# Mutating a minibinder against a DUF3885 domain-containing protein

The target is a DUF3885 domain-containing protein from Bacillaceae, and the sequence used may represent a single domain. Its site combines hydrophobic and charged residues from helices and neighboring loops.

Target sequence: MSEKTVNHKPRPLMSVSPRLYRYITEELENQYRIHSYDLQLHAIQQEDGIQVLLLFGDNFDHQKKQYFSQEELEDNQALSTFIEEVGEECKKVMIDDYFNRMAP

Starting 83-residue minibinder: QSRREDEEILAQYREMGRQFFLYIVKRAGVNEPAAQPAEHPDDPSAQRAIFRSLPPEAQQIFWDYLLGYRFLRRLLRRRRRRA

Modelled complex:
């Protein structure tokens, strides 16, 4: 292979997999009341899976990244675990940001 | 003019949030002095730890308040943004 085309640039998850985008954002809203306007979701499509990058916090300067194989996308267990990890971390960051603003 | 008003609104909201958090901690039965938010006014990590020690229902109540604060701050900052 003399020329490699590597699609390593993140694209909006909504463009890559609208179904996955809706699943993640709806679960975060249902379980954590985190709204899509508090998040930015990007993805890198690969041959046998998808890498999801989720940005959050003030100025979206915090991130959570997870690769999902096609099997993991169909099983939902890995997605459910990721959603819980993101939800808890997002709460920590948003709470920290709030208390930082309360300091004199 | 609206920039000053926006900051005053956010400051009032933050102060109400601080009092509400103190109230939630007290009502949840967390009475240990080291576990009180007022003992760590400038330590976000300590206050976050106190929040995480609350019962889930108390966490949810304050979480809903924080979401309202973030929404309001986002709205005001977008309106106040200078060209």
């Amino acid at each position: 292979m003399s020329e490699k085309t590597v699609n390593h640039k993140p694209r909006p998850l909504m463009s890559v997999s609208p179904r996955l985008y809706r699943y993640i954002t709806e679960e975060l809203e249902n379980q954590y009341r985190i709204h899509s306007y508090d998040l930015q979701l990007h993805a890198i499509q690969q041959e046998d899976g998808i890498q999801v990058l989720l940005l959050f916090g003030d100025n979206f300067d915090h991130q959570k990244k997870q690769y999902f194989s096609q099997e993991e996308l169909e099983d939902n267990q890995a997605l459910s675990t990721f959603i819980e990890e993101v939800g808890e971390e997002c709460k920590k960051v948003m709470i920290d940001d709030y208390f930082n603003r309360m300091a004199p | 003019q609206s920039r000053r008003e926006d900051e005053e609104i956010l400051a009032q909201y933050r102060e109400m949030g601080r009092q509400f958090f103190l109230y939630i901690v007290k009502r949840a039965g967390v009475n240990e002095p080291a576990a009180q938010p007022a003992e760590h006014p400038d330590d976000p990590s300590a206050q976050r730890a106190i929040f995480r020690s609350l019962p889930p229902e108390a966490q949810q109540i304050f979480w809903d308040y924080l979401l309202g604060y973030r929404f309001l701050r986002r709205l005001l900052r977008r309106r106040r943004r200078r060209a």

All structures and binding effects here are computed and await experimental testing. Each step mutates the baseline, the best design so far, and is compared with it.

## Helix 2 and the margins of the site

Step 1 changes glutamine 47 to methionine and phenylalanine 51 to valine in binder helix 2, where they touch target Phe99 and Ile95, respectively. The pair probably makes no difference to predicted binding, and the baseline stays. Met47 still meets Phe99, while Val51 only grazes Ile95. Binder Phe62 gains contact with Ile95, possibly compensating.

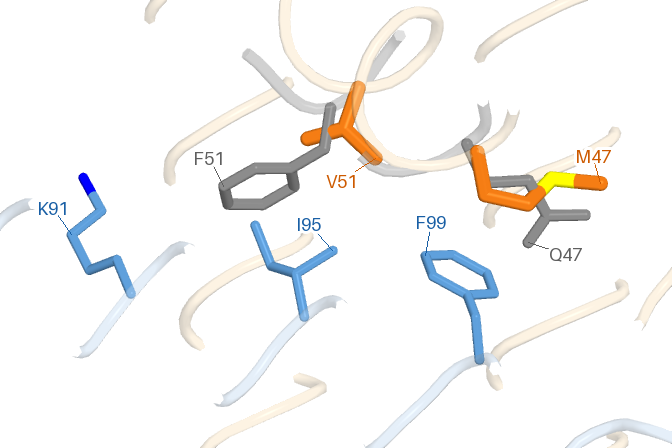
Glutamine 47 to methionine and phenylalanine 51 to valine near target Lys91, Ile95 and Phe99, with old side chains gray, new ones orange and target residues blue. Throughout, dashed lines are the polar contacts of just the one model drawn; the text counts only contacts that most of the models share.

Step 2 changes proline 41 to glutamate in helix 2, where the proline brushes target Ala103. The predicted consequence is preserved binding, so the baseline stands. Glu41 finds no lasting partner, suggesting a peripheral position.

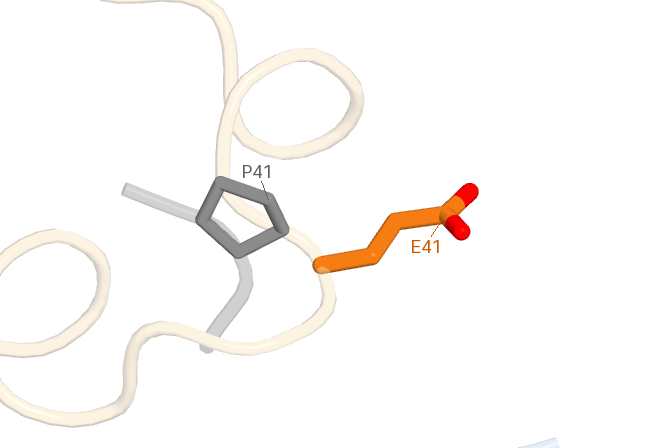
Proline 41 to glutamate, with no target residue near enough to draw.

Step 3 changes arginine 77 to aspartate in helix 3, replacing a positive charge near target Arg101. The modeled interface becomes neither stronger nor weaker, and the mutation is dropped. Asp77 makes no stable contact, and the repulsion it removes was presumably minor.

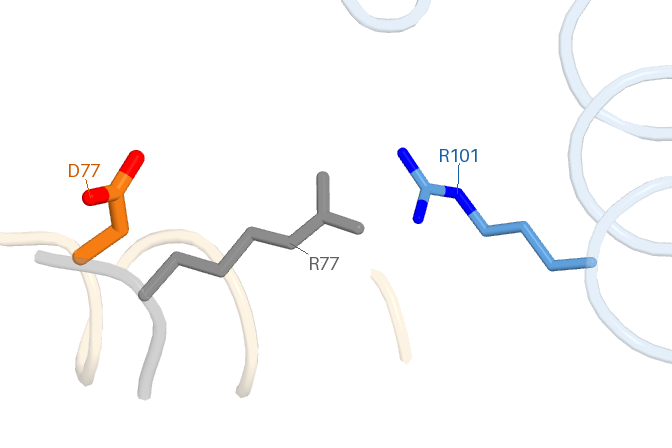
Arginine 77 to aspartate beside target Arg101.

Step 4 changes tyrosine 13 to phenylalanine and phenylalanine 21 to tyrosine in helix 1. The former skims target Tyr98, and the latter rests against target Phe99. The modeled complex suggests unchanged binding, and neither is kept. Phe13 has no persistent contact, while Tyr21 still meets Phe99, as might be expected when the ring is retained.

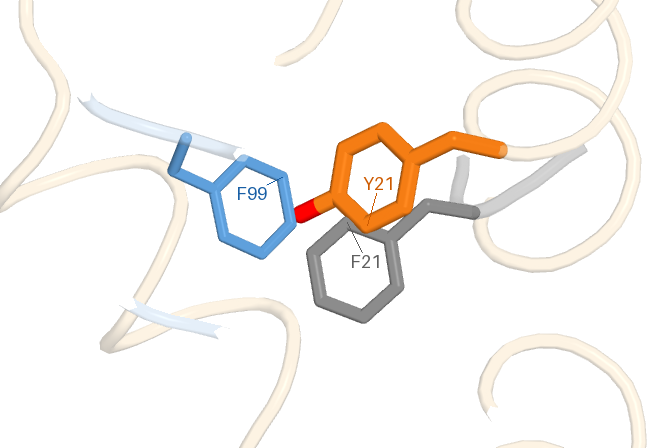
Phenylalanine 21 to tyrosine beside target Phe99.

## Helix 3 and the charged rim

Step 5 changes tyrosine 65 to glutamine and arginine 77 to leucine in helix 3. The tyrosine lightly touches target Tyr98, and the arginine lies near target Arg101. The pair probably impairs binding, according to the prediction, and is discarded. The variant cannot be placed reliably, so contacts offer no explanation. Because position 77 tolerates aspartate, suspicion leans toward losing Tyr65, though neither mutation is isolated.

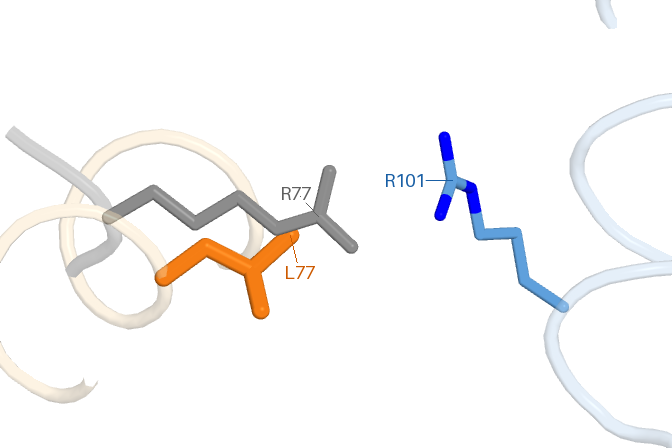
Arginine 77 to leucine near target Arg101.

Step 6 changes arginine 70 to glutamine in helix 3. The arginine forms salt bridges with target Asp38 and Asp58 and touches Met94. The computed consequence is preserved binding, leaving the baseline in place. Gln70 keeps the Met94 contact, and binder Arg74 now pairs with Asp38, which may offset the lost bridges.

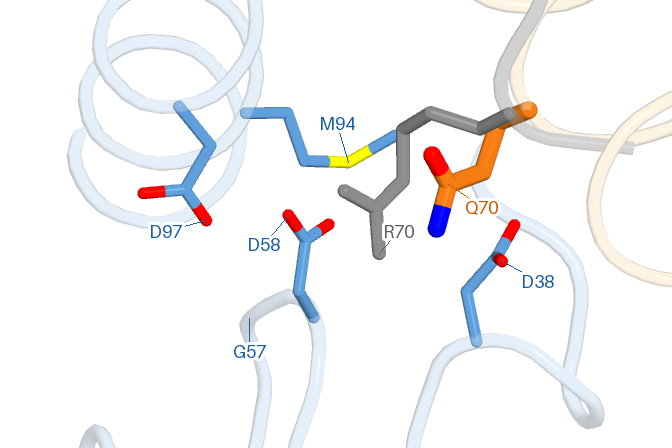
Arginine 70 to glutamine among target Asp38, Gly57, Asp58, Met94 and Asp97.

Step 7 changes arginine 52 to lysine in helix 2, where the arginine lies against target Lys92. The predicted interface is about equally strong, and arginine is retained. Lys52 makes no sustained contact, so the original one probably contributes little.

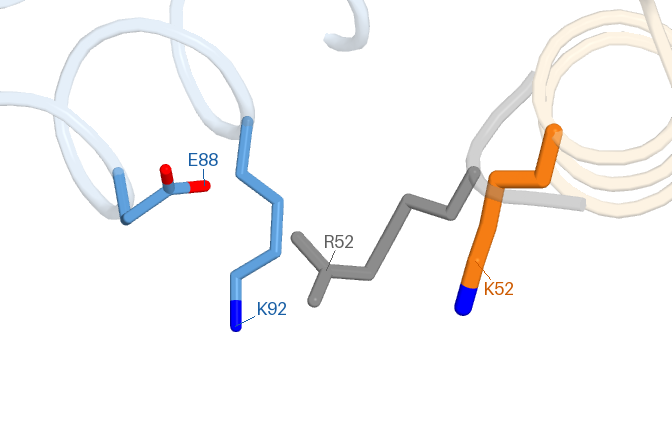
Arginine 52 to lysine near target Glu88 and Lys92.

Step 8 changes glutamine 60 to glutamate in helix 3, where the glutamine just reaches target Arg33. The modeled complex suggests much tighter binding, and this variant becomes the baseline. Glu60 forms salt bridges with target Arg33 and Lys91. With side-chain shape nearly unchanged, the gain likely comes from matching a negative charge to this positive patch.

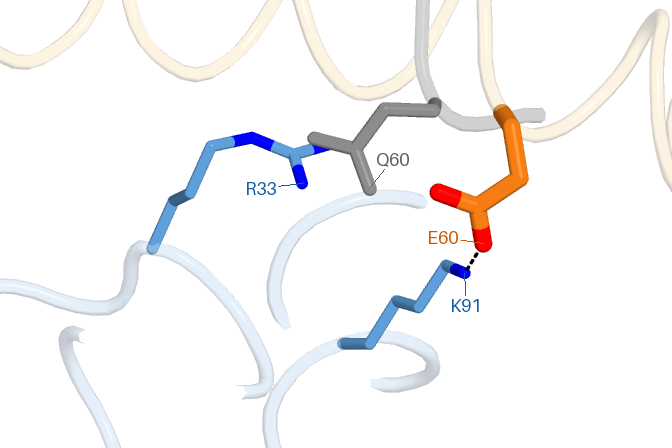
Glutamine 60 to glutamate near target Arg33 and Lys91.

Step 9 changes glutamate 60 to tryptophan and arginine 73 to leucine in helix 3. The glutamate pairs with target Arg33 and Lys91, and the arginine with target Asp58. The mutations probably impair modeled binding and are not carried forward. Trp60 lies against target Tyr32 and Lys91, while Leu73 grazes target Arg101. These contacts apparently cannot replace the salt bridges, although each mutation's share is unknown.

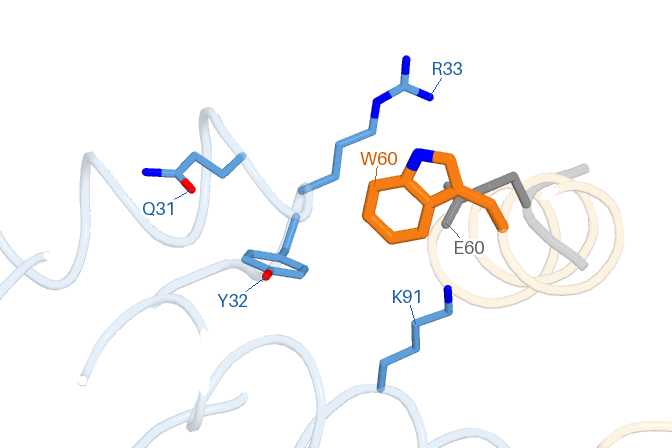
Glutamate 60 to tryptophan near target Gln31, Tyr32, Arg33 and Lys91.

## The target helix around Ile95 and adjacent loops

Step 10 changes arginine 48 to methionine in helix 2. The arginine forms a salt bridge with target Asp96, hydrogen-bonds to Asn100 and touches Phe99. The predicted consequence is strengthened binding, making this the new baseline. The binder shifts, and Met48 settles against target Lys91 and Lys92, where a neutral side chain may suit their aliphatic stems. Binder Arg14 gains a hydrogen bond to the target Asp97 backbone, while Glu60 loses its Lys91 bridge. The benefit may therefore reflect the whole rearrangement.

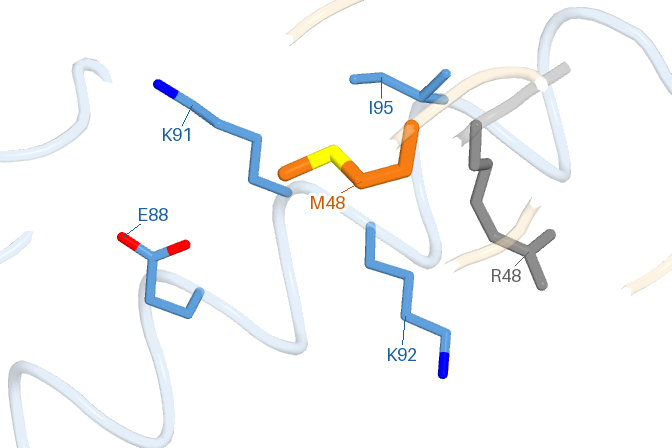
Arginine 48 to methionine near target Glu88, Lys91, Lys92 and Ile95, with the old binder overlaid on the new pose.

Step 11 changes proline 44 to alanine and glutamine 47 to arginine in helix 2. The proline brushes target Lys92, and the glutamine contacts target Phe99. Under these mutations, the computed interface becomes stronger, and both join the baseline. Ala44 fits against target Lys92 and Asp96, while Arg47 lies along Ile95 and Phe99 and forms a salt bridge with Asp96. Restoring a positive partner for Asp96 plausibly helps, as may alanine's helix preference, but their effects are not separated.

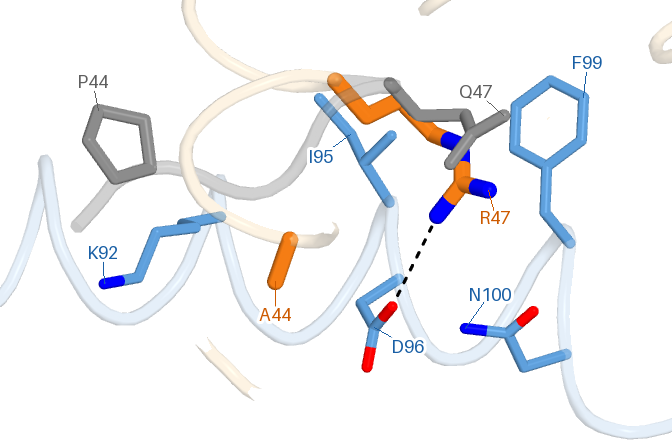
Proline 44 to alanine and glutamine 47 to arginine near target Lys92, Ile95, Asp96, Phe99 and Asn100.

Step 12 changes histidine 40 to alanine in a binder loop and leucine 67 to glutamine in helix 3. The histidine has no regular target partner, while the leucine touches target Arg33 and His35. The modeled complex suggests unchanged binding, and the baseline holds. Ala40 is also unengaged. Gln67 keeps the His35 contact and hydrogen-bonds to target Asp38 and the Arg33 backbone, perhaps an even trade for hydrophobic contact.

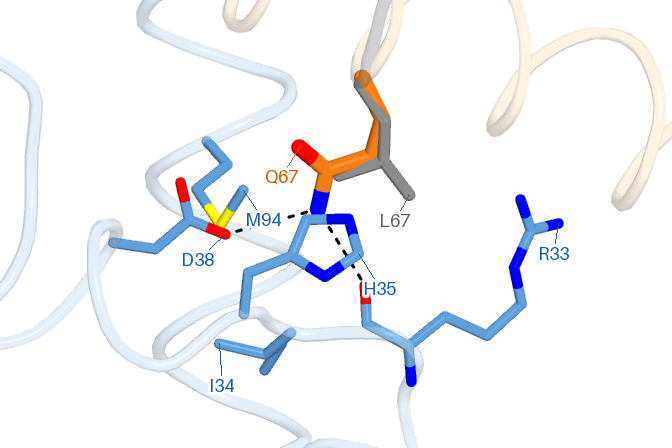
Leucine 67 to glutamine near target Arg33, Ile34, His35, Asp38 and Met94.

Step 13 changes alanine 44 to tryptophan in helix 2 and arginine 73 to asparagine in helix 3. The alanine touches target Lys92 and Asp96, and the arginine pairs with target Asp58. The combination probably impairs binding severely in the model and is set aside. No dependable binding arrangement emerges. Crowding at position 44, loss of the Asp58 bridge, or both could be responsible.

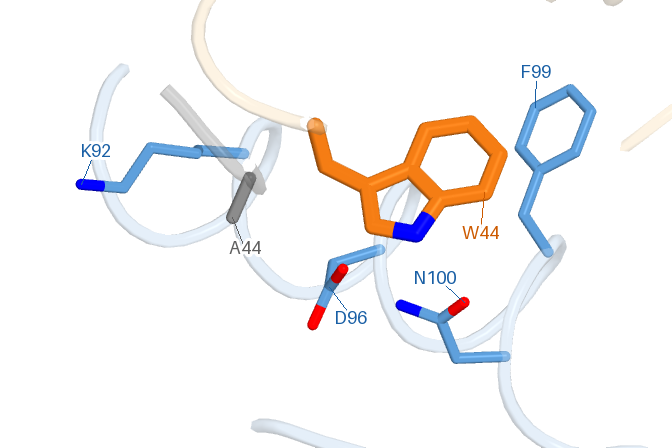
Alanine 44 to tryptophan near target Lys92, Asp96, Phe99 and Asn100, with the variant overlaid on the earlier pose.

Step 14 changes methionine 48 to glutamine in helix 2 and tyrosine 65 to serine in helix 3. The methionine contacts target Lys91 and Lys92, and the tyrosine skims target Tyr98. The predicted consequence is greatly weakened binding, so both are dropped. Gln48 touches target Lys92 and Ile95, and Ser65 hydrogen-bonds to Tyr98, but binder Arg47 loses Ile95 and Arg14 loses a backbone hydrogen bond to Tyr98. Reduced hydrophobic surface at either position may unsettle the interface.

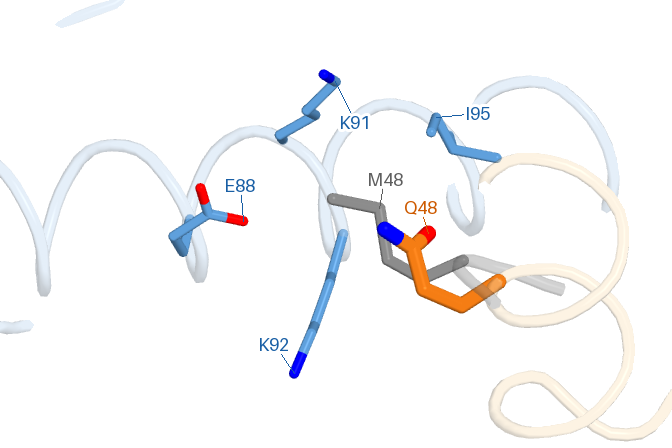
Methionine 48 to glutamine near target Glu88, Lys91, Lys92 and Ile95.

## The binder loop and the region around target Asp97

Step 15 changes glutamate 39 to arginine, at a loop position with no stable target contact. Under this charge reversal, the predicted interface is neither stronger nor weaker, and the baseline remains. Arg39 also finds no partner, which likely explains the tolerance.

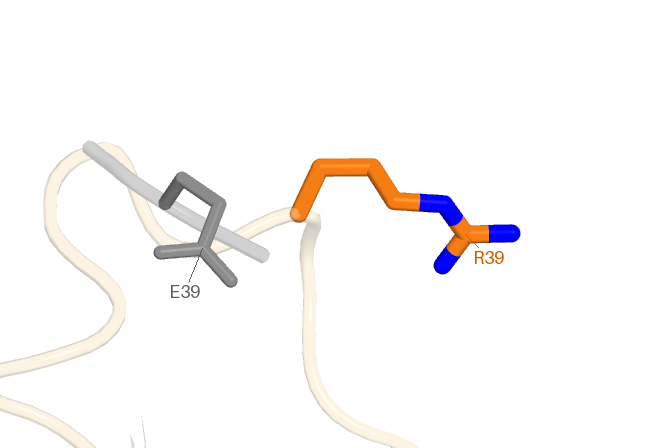
Glutamate 39 to arginine, with the old binder overlaid on the new pose and no target residue within drawing range.

Step 16 changes arginine 70 to tryptophan in helix 3, where the arginine pairs with target Asp38 and Asp58 and touches Met94. The modeled complex suggests much looser binding, and arginine stays. Trp70 presses against target Gly57, Asp58, Met94 and Asp97. Since glutamine is tolerated in step 6, albeit on an earlier baseline, the cause is probably a bulky ring among acidic groups rather than lost charge alone.

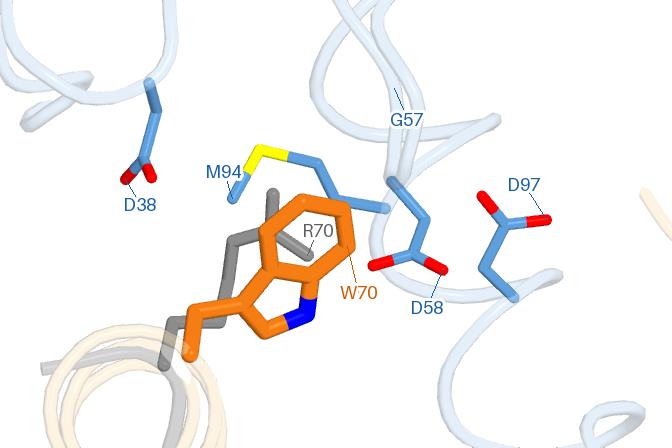
Arginine 70 to tryptophan among target Asp38, Gly57, Asp58, Met94 and Asp97.

Step 17 changes arginine 14 to leucine in helix 1 and glutamate 39 to isoleucine in the loop. The arginine hydrogen-bonds to the backbone of target Asp97, Tyr98 and Arg101, while the glutamate is unengaged. The pair probably impairs predicted binding and is not kept. Leu14 retains contact and a main-chain hydrogen bond with Tyr98 but loses the side-chain bonds, and Ile39 has no steady partner. Position 14 is the likelier cause, given the tolerance at 39 in step 15, though it is not tested alone.

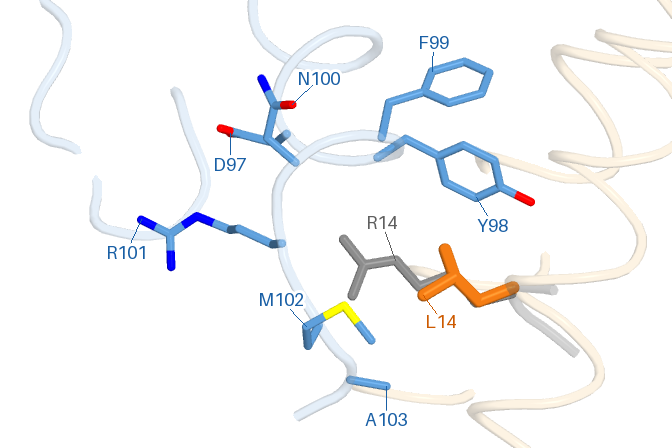
Arginine 14 to leucine beside target Asp97 through Ala103.

## What the target favors

The best design comes from step 11 and carries Ala44, Arg47, Met48 and Glu60. It is predicted to bind far better than the start, with a confidently modeled interface.

Final sequence: QSRREDEEILAQYREMGRQFFLYIVKRAGVNEPAAQPAEHPDDASARMAIFRSLPPEAQEIFWDYLLGYRFLRRLLRRRRRRA

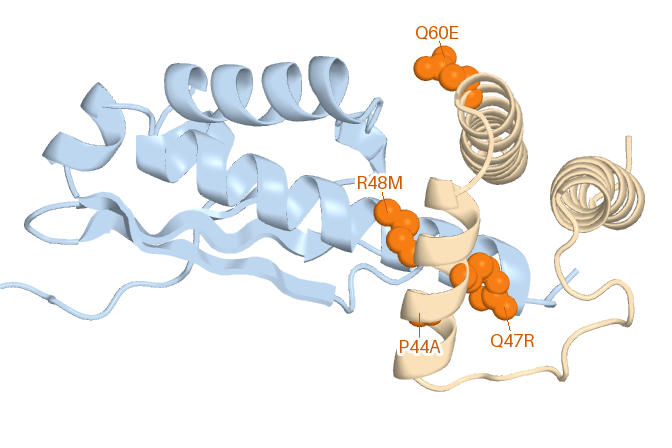
The final complex, with the target pale blue, the binder pale orange and side chains that differ from the start as orange spheres.

The predictions favor a hydrophobic center, with binder Phe21, Phe51, Phe62, Trp63, Leu66 and Tyr69 covering target Met94, Ile95, Tyr98 and Phe99, although most of these binder positions go unvaried. Around it, the clearest preference is an acidic side chain at 60 facing target Arg33. Methionine is favored at 48 against the target lysines, as is a small residue at 44 combined with arginine at 47 for target Asp96. Position 70 suits arginine or, on the starting design, glutamine.

The models argue against tryptophan at 70 and, less directly, at 44 or 60. They also favor keeping Arg14 for the target backbone, Arg73 for target Asp58, and Tyr65, though evidence for each comes only from paired mutations. The substitutions tested singly at 39, 41, 52 and 77 offer no predicted gain.